User: What is the target, and where does the binder sit on it?

Advisor: It is arsenate reductase from a Rhodospirillales bacterium. The binder, a nanobody, sits on strands and a helix near its C-terminus. Every structure here is modeled, so each effect on binding is a prediction, not a measurement.

User: Here are the sequences, numbered sequentially rather than by an antibody scheme.

Target: MIKIYGLKNCDTCRKAMKWLENEKIDYLFHDFRKNELSGDTIINWIEKVSSEQLLNRRGTTWRNLSENEKGLVVSDRIVDLLIKYPSLIKRPVFIFEKNILVGFKEDTQNILKNFRRIV

Starting nanobody: QVQLVETGGGLVQPGGSLRLSCTASGFTLGNQINTWYRQAPGKQRELVAVILAVNGRTNYTDSVRGRFTISRDNTKNMVYLQMNSLKPEDTAVYYCNVFGLDSWGQGTQVTVSS

This is the structural model for those sequences.
């Protein structure tokens, strides 16, 4: 069972879920909103893939942060920032067998298809 | 800046073996999903082998299953591809990579011919 984290209204997340359905890969979707994403989960992701890989700097949320808020990304306070502004998290995030894949790109698809065949 | 270096390629007869090595400068290959890809002339680059970060599970494209083995040595920060029972259709430039990395090394040429 693959877990996919993201935002329900995100085009890339919708494309990823449609792709999973077309490939007949079972998945469970988790919304980034407060009730479905914990600080402990974010800490685990940062430890495995780094905050640099996880942080989304391309949206209006990042551009609208104050300089003080932007400064939090180089500290242990980054988790608080990502909980407050989930759109700062790159999405989708795939979890399978405790491995973490950030983003929906060709290498994501290659890996997910490849391990579907083993099972 | 991250650099990937592939070594171990060469000319070999059909049925022969080669062991490819992958090293990285600027980051640790362990704790990552490591891959080998290959590209034959005029073809698209294709996934050959994968090793997962957490549980070390491996998989292969069908044409190499049973002949190739991906492995890694975290103490040396190295990933390997052991290639046995080589066939002419395995002739390609082989590249290692890491999931999420957008850059590639120069690759190592493997040529299988009589």
């Amino acid at each position: 069972m693959i877990k996919i984290y993201g935002l329900k209204n995100c085009d890339t997340c919708r494309k990823a879920m449609k792709w999973l359905e077309n490939e007949k890969i079972d998945y469970l979707f988790h919304d980034f909103r407060k009730n479905e994403l914990s600080g402990d989960t974010i800490i685990n992701w940062i430890e495995k893939v780094s905050s640099e890989q996880l942080l989304n700097r391309r949206g209006t949320t990042w551009r609208n942060l104050s300089e003080n808020e932007k400064g939090l990304v180089v500290s242990d306070r980054i988790v608080d920032l990502l909980i407050k502004y989930p759109s700062l998290i790159k999405r989708p995030v795939f979890i399978f067998e405790k491995n973490i894949l950030v983003g929906f790109k060709e290498d994501t698809q290659n890996i997910l298809k490849n391990f579907r065949r083993i099972v | 800046q991250v650099q990937l270096v592939e070594t171990g390629g060469g000319l070999v007869q059909p049925g022969g073996s080669l062991r490819l090595s992958c090293t990285a400068s600027g980051f640790t290959l362990g704790n990552q999903i490591n891959t080998w890809y290959r590209q034959a002339p005029g073809k698209q680059r294709e996934l050959v082998a994968v090793i997962l970060a957490v549980n070390g599970r491996t998989n292969y494209t069908d044409s190499v299953r049973g002949r190739f083995t991906i492995s890694r040595d975290n103490t040396k920060n190295m990933v390997y591809l052991q290639m046995n029972s080589l066939k002419p259709e395995d002739t390609a430039v082989y590249y290692c990579n890491v999931f999420g990395l957008d850059s590639w090394g120069q690759g190592t040429q493997v040529t299988v011919s009589s």

What holds them together?

Advisor: Binder I33, V50, L52 and F99 cover a hydrophobic patch formed by target F96, L101, I111 and F115. Around it, binder R57 and D102 form salt bridges with target E97 and K105, respectively.

User: What is the expected outcome of the first trial, N55F+R57H?

Advisor: Binding is likely impaired. Binder N55 only grazes the target, but R57 pairs with target E97, which a shorter, mostly neutral histidine may struggle to do. The variant has no reliable pose, so this is only inference, and the starting design stays.

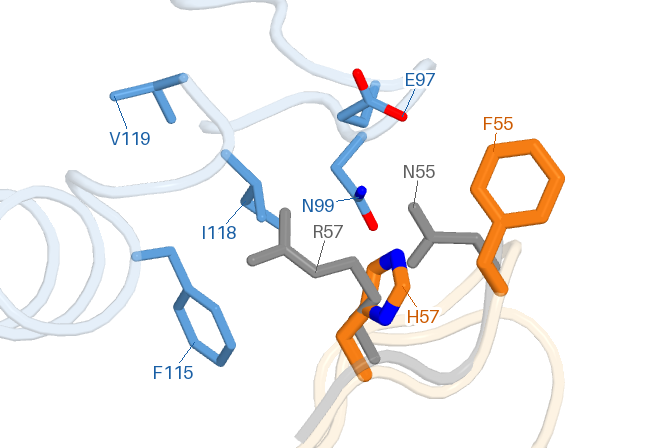
N55F+R57H near target E97 and N99, with old side chains gray, new ones orange and target residues blue. Only one of the repeated predictions is pictured each time, with dashes for its possible hydrogen bonds; the description keeps to bonds found in a majority of the models.

User: Following R57K+F99I, how does the binder compare with the best design so far?

Advisor: It is predicted to bind comparably. Lysine preserves the salt bridge to target E97. The smaller isoleucine in CDR3 keeps target L101 and D107 but loses T108 and I111, perhaps offset by new CDR2 contacts. Neither mutation is kept.

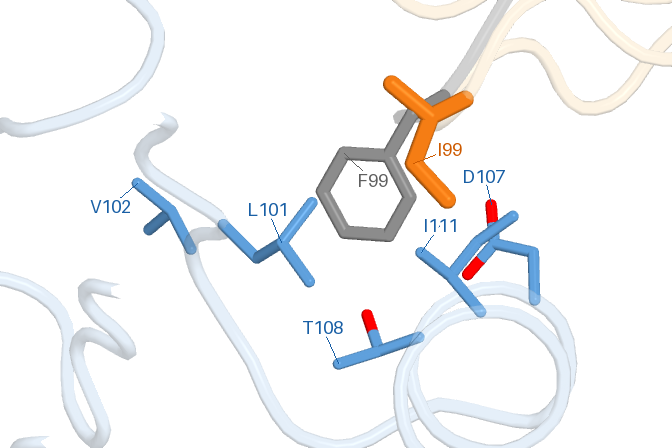
F99I beside target L101, D107, T108 and I111.

User: What happens to binding with L52V+R57M?

Advisor: It likely goes down, and no dependable pose emerges. Valine shortens a CDR2 side chain that lies against target F96, N99 and F115, while methionine removes the charge facing E97. Either could be responsible, and both are dropped.

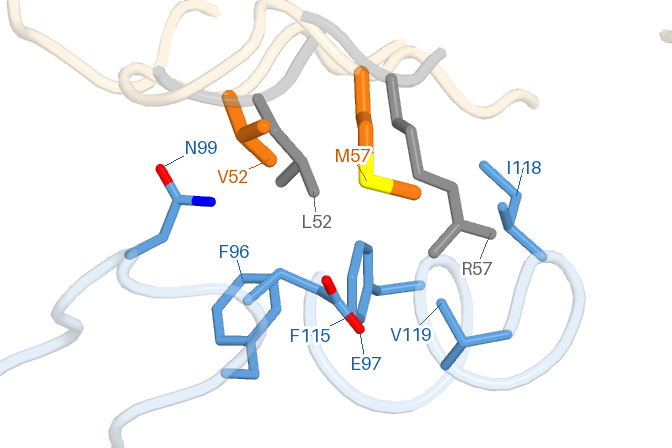
L52V+R57M near target F96, E97, N99 and F115.

User: Is binding impaired by V50I+F99W+G100I?

Advisor: Not at all; it is predicted to be greatly enhanced. Binder V50 touches only target F115, whereas isoleucine also reaches I111 and N114. Tryptophan keeps target L101 but trades D107, T108 and I111 for V49, Q53 and V102, adding a backbone hydrogen bond to K105. Binder I100 rests on target Q53, giving up glycine's backbone bond to D107.

Broader hydrophobic coverage plausibly explains the gain, though no single mutation can take credit. This becomes the best design so far.

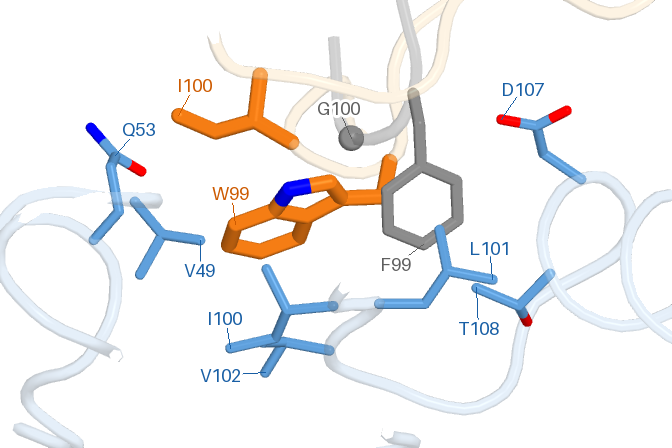
F99W+G100I among target V49, Q53, L101, V102 and D107.

User: What should we expect from A53W?

Advisor: Binding is likely much weaker. Binder A53 hydrogen-bonds through its backbone to target N99. Tryptophan loses that bond and leans on target K48, while binder W99 slips off target Q53. The bulky ring probably displaces CDR2, so alanine stays.

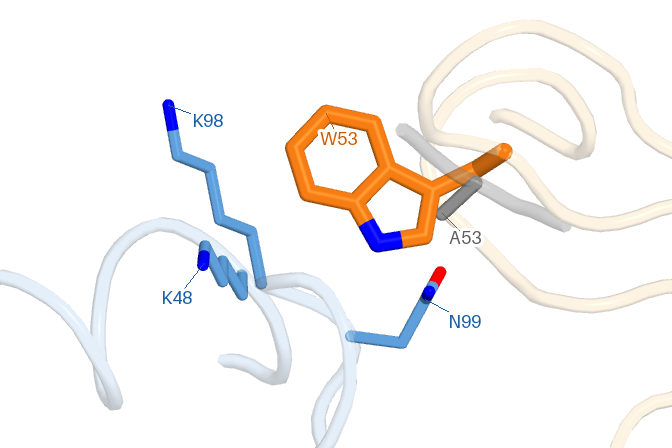
A53W near target K48, K98 and N99.

User: How does R57G+W99Y+I100T compare?

Advisor: It is predicted to bind far worse. Glycine forfeits the salt bridge to target E97. Tyrosine hydrogen-bonds to target V102, G103 and T108 but leaves V49 and Q53, and threonine offers Q53 a more polar surface than isoleucine. The new bonds apparently cannot cover the combined losses, and the set is dropped.

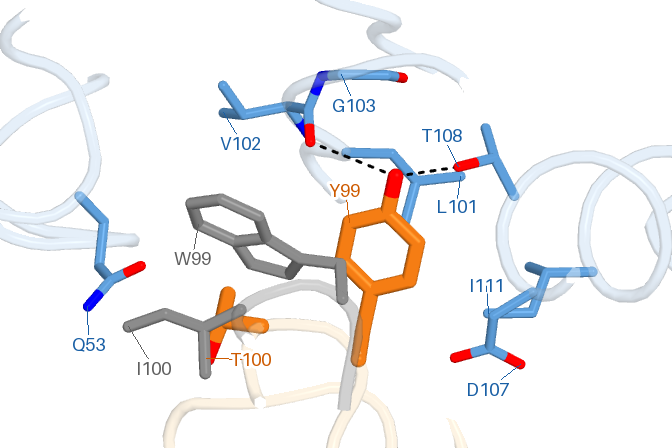
W99Y+I100T among target Q53, V102, G103 and T108.

User: What does I50S do to binding?

Advisor: It likely falls sharply. Binder I50 spans target I111, N114 and F115, while serine reaches only F115. The hydrogen bond from binder T35 to target D107 also disappears. A small polar side chain probably leaves this hydrophobic stretch of helix poorly covered, so isoleucine stays.

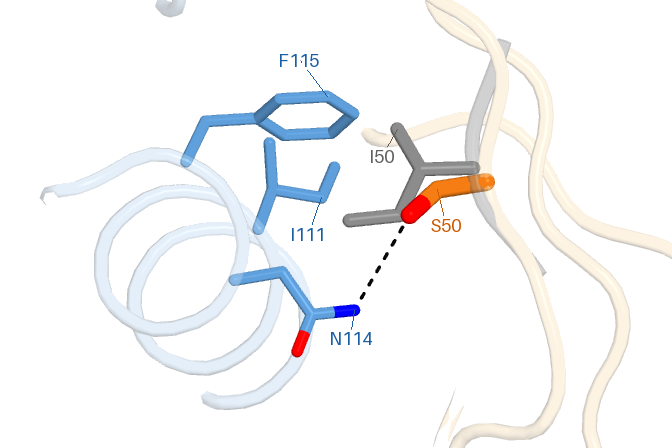
I50S facing target I111, N114 and F115.

User: Does N31Y+I50L+T58V impair binding?

Advisor: Yes, severely in the prediction, with no trustworthy pose. Binder N31 and T58 only brush the target, whereas I50 sits squarely on its helix. Leucine's different branching may fit poorly there, but the other mutations could also contribute. None is kept.

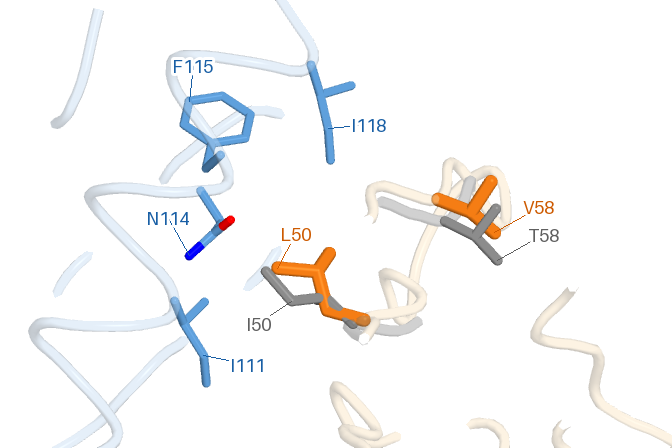
I50L+T58V near target I111, N114, F115 and I118.

User: What is the outlook for R57K+W99Y?

Advisor: Binding is likely impaired. Lysine maintains the bridge to target E97, but tyrosine again leaves V49 and Q53 for D107, T108 and I111. Binder I33 also loses target F96 and N99. Since R57K appears in an earlier neutral trial, tyrosine is the likelier cause, and both are dropped.

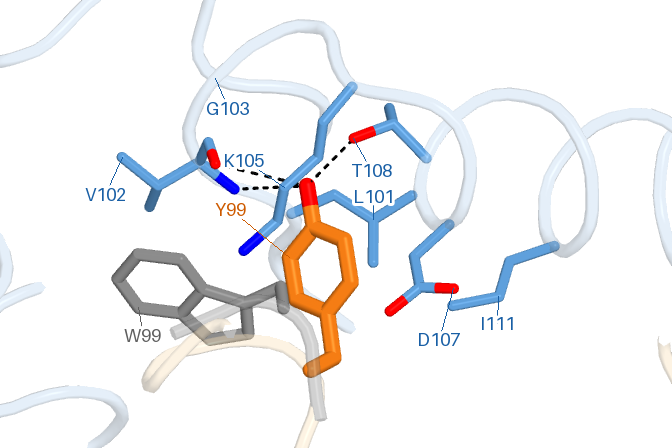
W99Y beside target L101, V102, D107, T108 and I111.

User: How does the binder fare after I33F+L52M?

Advisor: It is expected to bind far worse. Binder I33 in CDR1 and L52 share target F96 and N99, and also cover L101, I111 and F115 between them. A ring and a longer chain may disturb that fit, though without a credible pose the cause is uncertain. Both original residues stay.

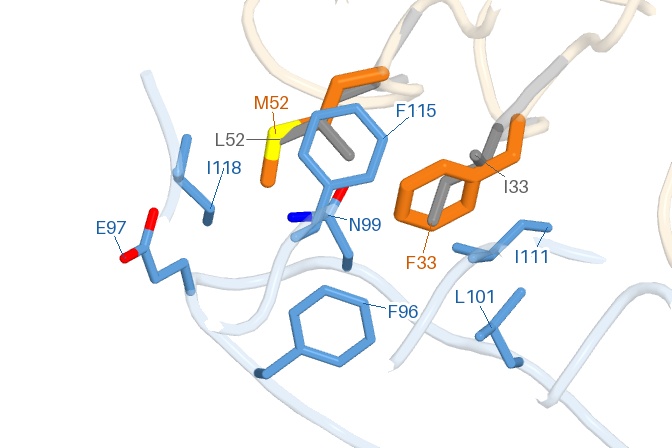
I33F+L52M near target F96, N99, L101 and F115.

User: What happens with Q32Y?

Advisor: Binding likely stays put. Binder Q32 in CDR1 hydrogen-bonds to the backbone of target K48. Tyrosine bonds to the backbone of V49 instead and rests against that residue. The exchange seems even, and the best design so far is unchanged.

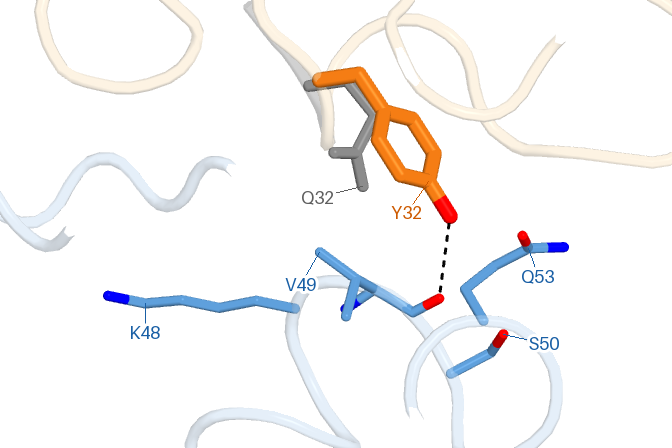
Q32Y near target K48, V49 and Q53.

User: Is binding impaired by T35Q+I50L?

Advisor: Yes, the predicted loss is large, and the pose is unresolved. Binder T35 hydrogen-bonds to target D107 and touches I111, where glutamine may be too long. Leucine again replaces binder I50 in a poor variant, which is suggestive, but it is never tested alone. Both are dropped.

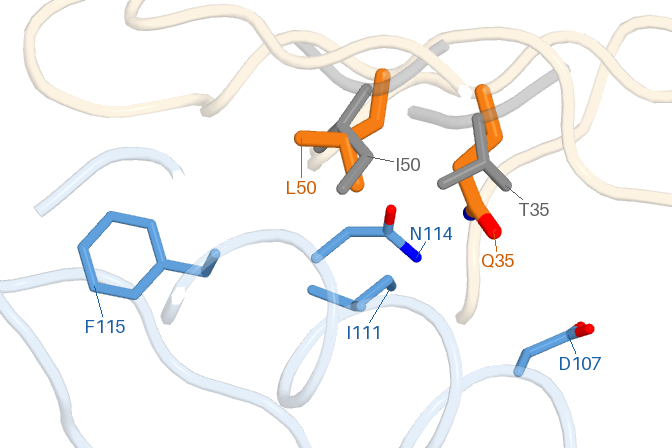
T35Q+I50L near target D107, I111, N114 and F115.

User: What is the expected result of I33Y+A53Q?

Advisor: Binding is likely much impaired, with no convincing pose. Tyrosine brings bulk and a hydroxyl to the patch around target L101, and glutamine enlarges the residue whose backbone bonds to target N99. Crowding at either position is plausible, and neither mutation is kept.

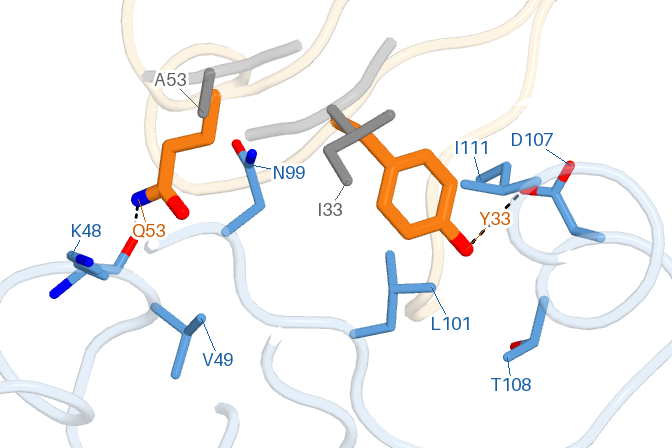
I33Y+A53Q near target K48, N99, L101 and I111.

User: Following N31E+N59L+W99F, how does binding compare?

Advisor: It is predicted to be far worse. Binder E31 finds no lasting partner, and L59 loses asparagine's hydrogen bond to the backbone of target N114. Phenylalanine, like tyrosine, lies toward target T108 and I111 and misses V49 and Q53. The causes cannot be separated, and all three are dropped.

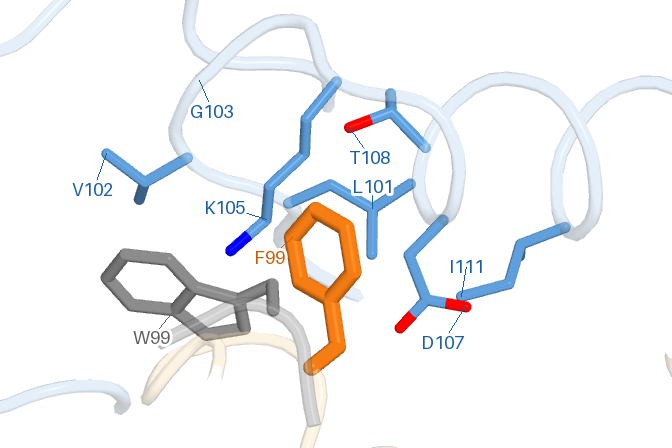
W99F beside target L101, V102, T108 and I111.

User: What happens to binding with Q32Y+L101M?

Advisor: It likely goes up. Tyrosine again engages target V49, and binder M101 in CDR3 keeps leucine's backbone bond to target K105. Binder N55 gains a hydrogen bond to target E97, while salt bridges to target K105 and E106 disappear.

Q32Y alone is neutral, which points to methionine or the combination, though the contacts give no clear reason. Both are carried forward.

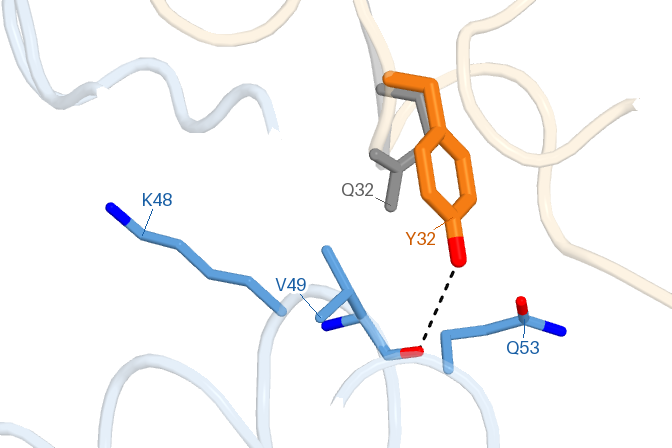
Q32Y beside target K48, V49 and Q53.

User: Does D102E impair binding?

Advisor: No, it is predicted to enhance it, and the mutation is kept. Neither aspartate nor glutamate at this CDR3 position now holds a steady contact, and binder W99 loses its backbone bond to target K105. The contacts do not explain the gain.

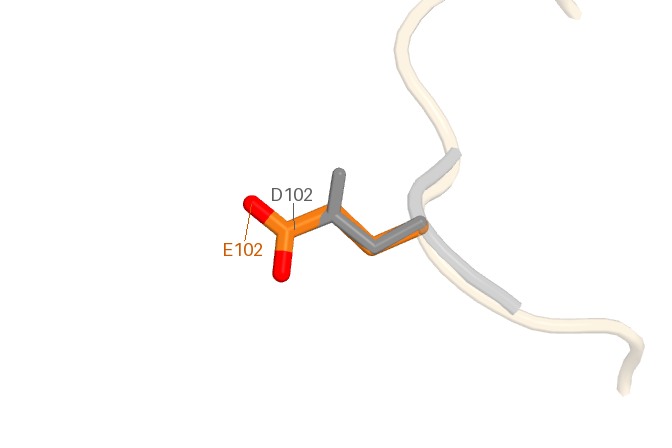
D102E, with no target residue close enough to be drawn.

User: Which design is best overall?

Advisor: The one carrying Q32Y+V50I+F99W+G100I+L101M+D102E. It is predicted to bind far better than the start, with a confidently modeled interface.

Final nanobody: QVQLVETGGGLVQPGGSLRLSCTASGFTLGNYINTWYRQAPGKQRELVAIILAVNGRTNYTDSVRGRFTISRDNTKNMVYLQMNSLKPEDTAVYYCNVWIMESWGQGTQVTVSS

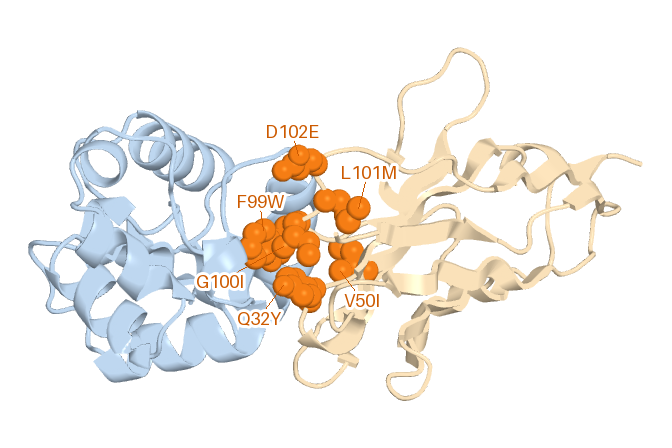
The final complex, with the target pale blue, the binder pale orange and mutated side chains as orange spheres.

User: What does this target want from a binder?

Advisor: The predictions favor closely fitted aliphatic side chains, binder I33, I50 and L52, over target F96, L101, I111 and F115. They also favor tryptophan at binder 99, reaching target V49 and Q53, with binder I100 alongside.

Around that core, they favor a small residue at binder 53 for the backbone bond to target N99, and a positive charge at 57 facing target E97. Binder T35 and N59 supply hydrogen bonds to target D107 and N114. Binder Y32 with M101, and then E102, help for less clear reasons.

The clearest things to avoid are tryptophan at binder 53 and serine at 50. Aromatics at 33, leucine at 50, smaller rings at 99 and loss of the charge at 57 also look unfavorable, though each is tested only alongside other mutations.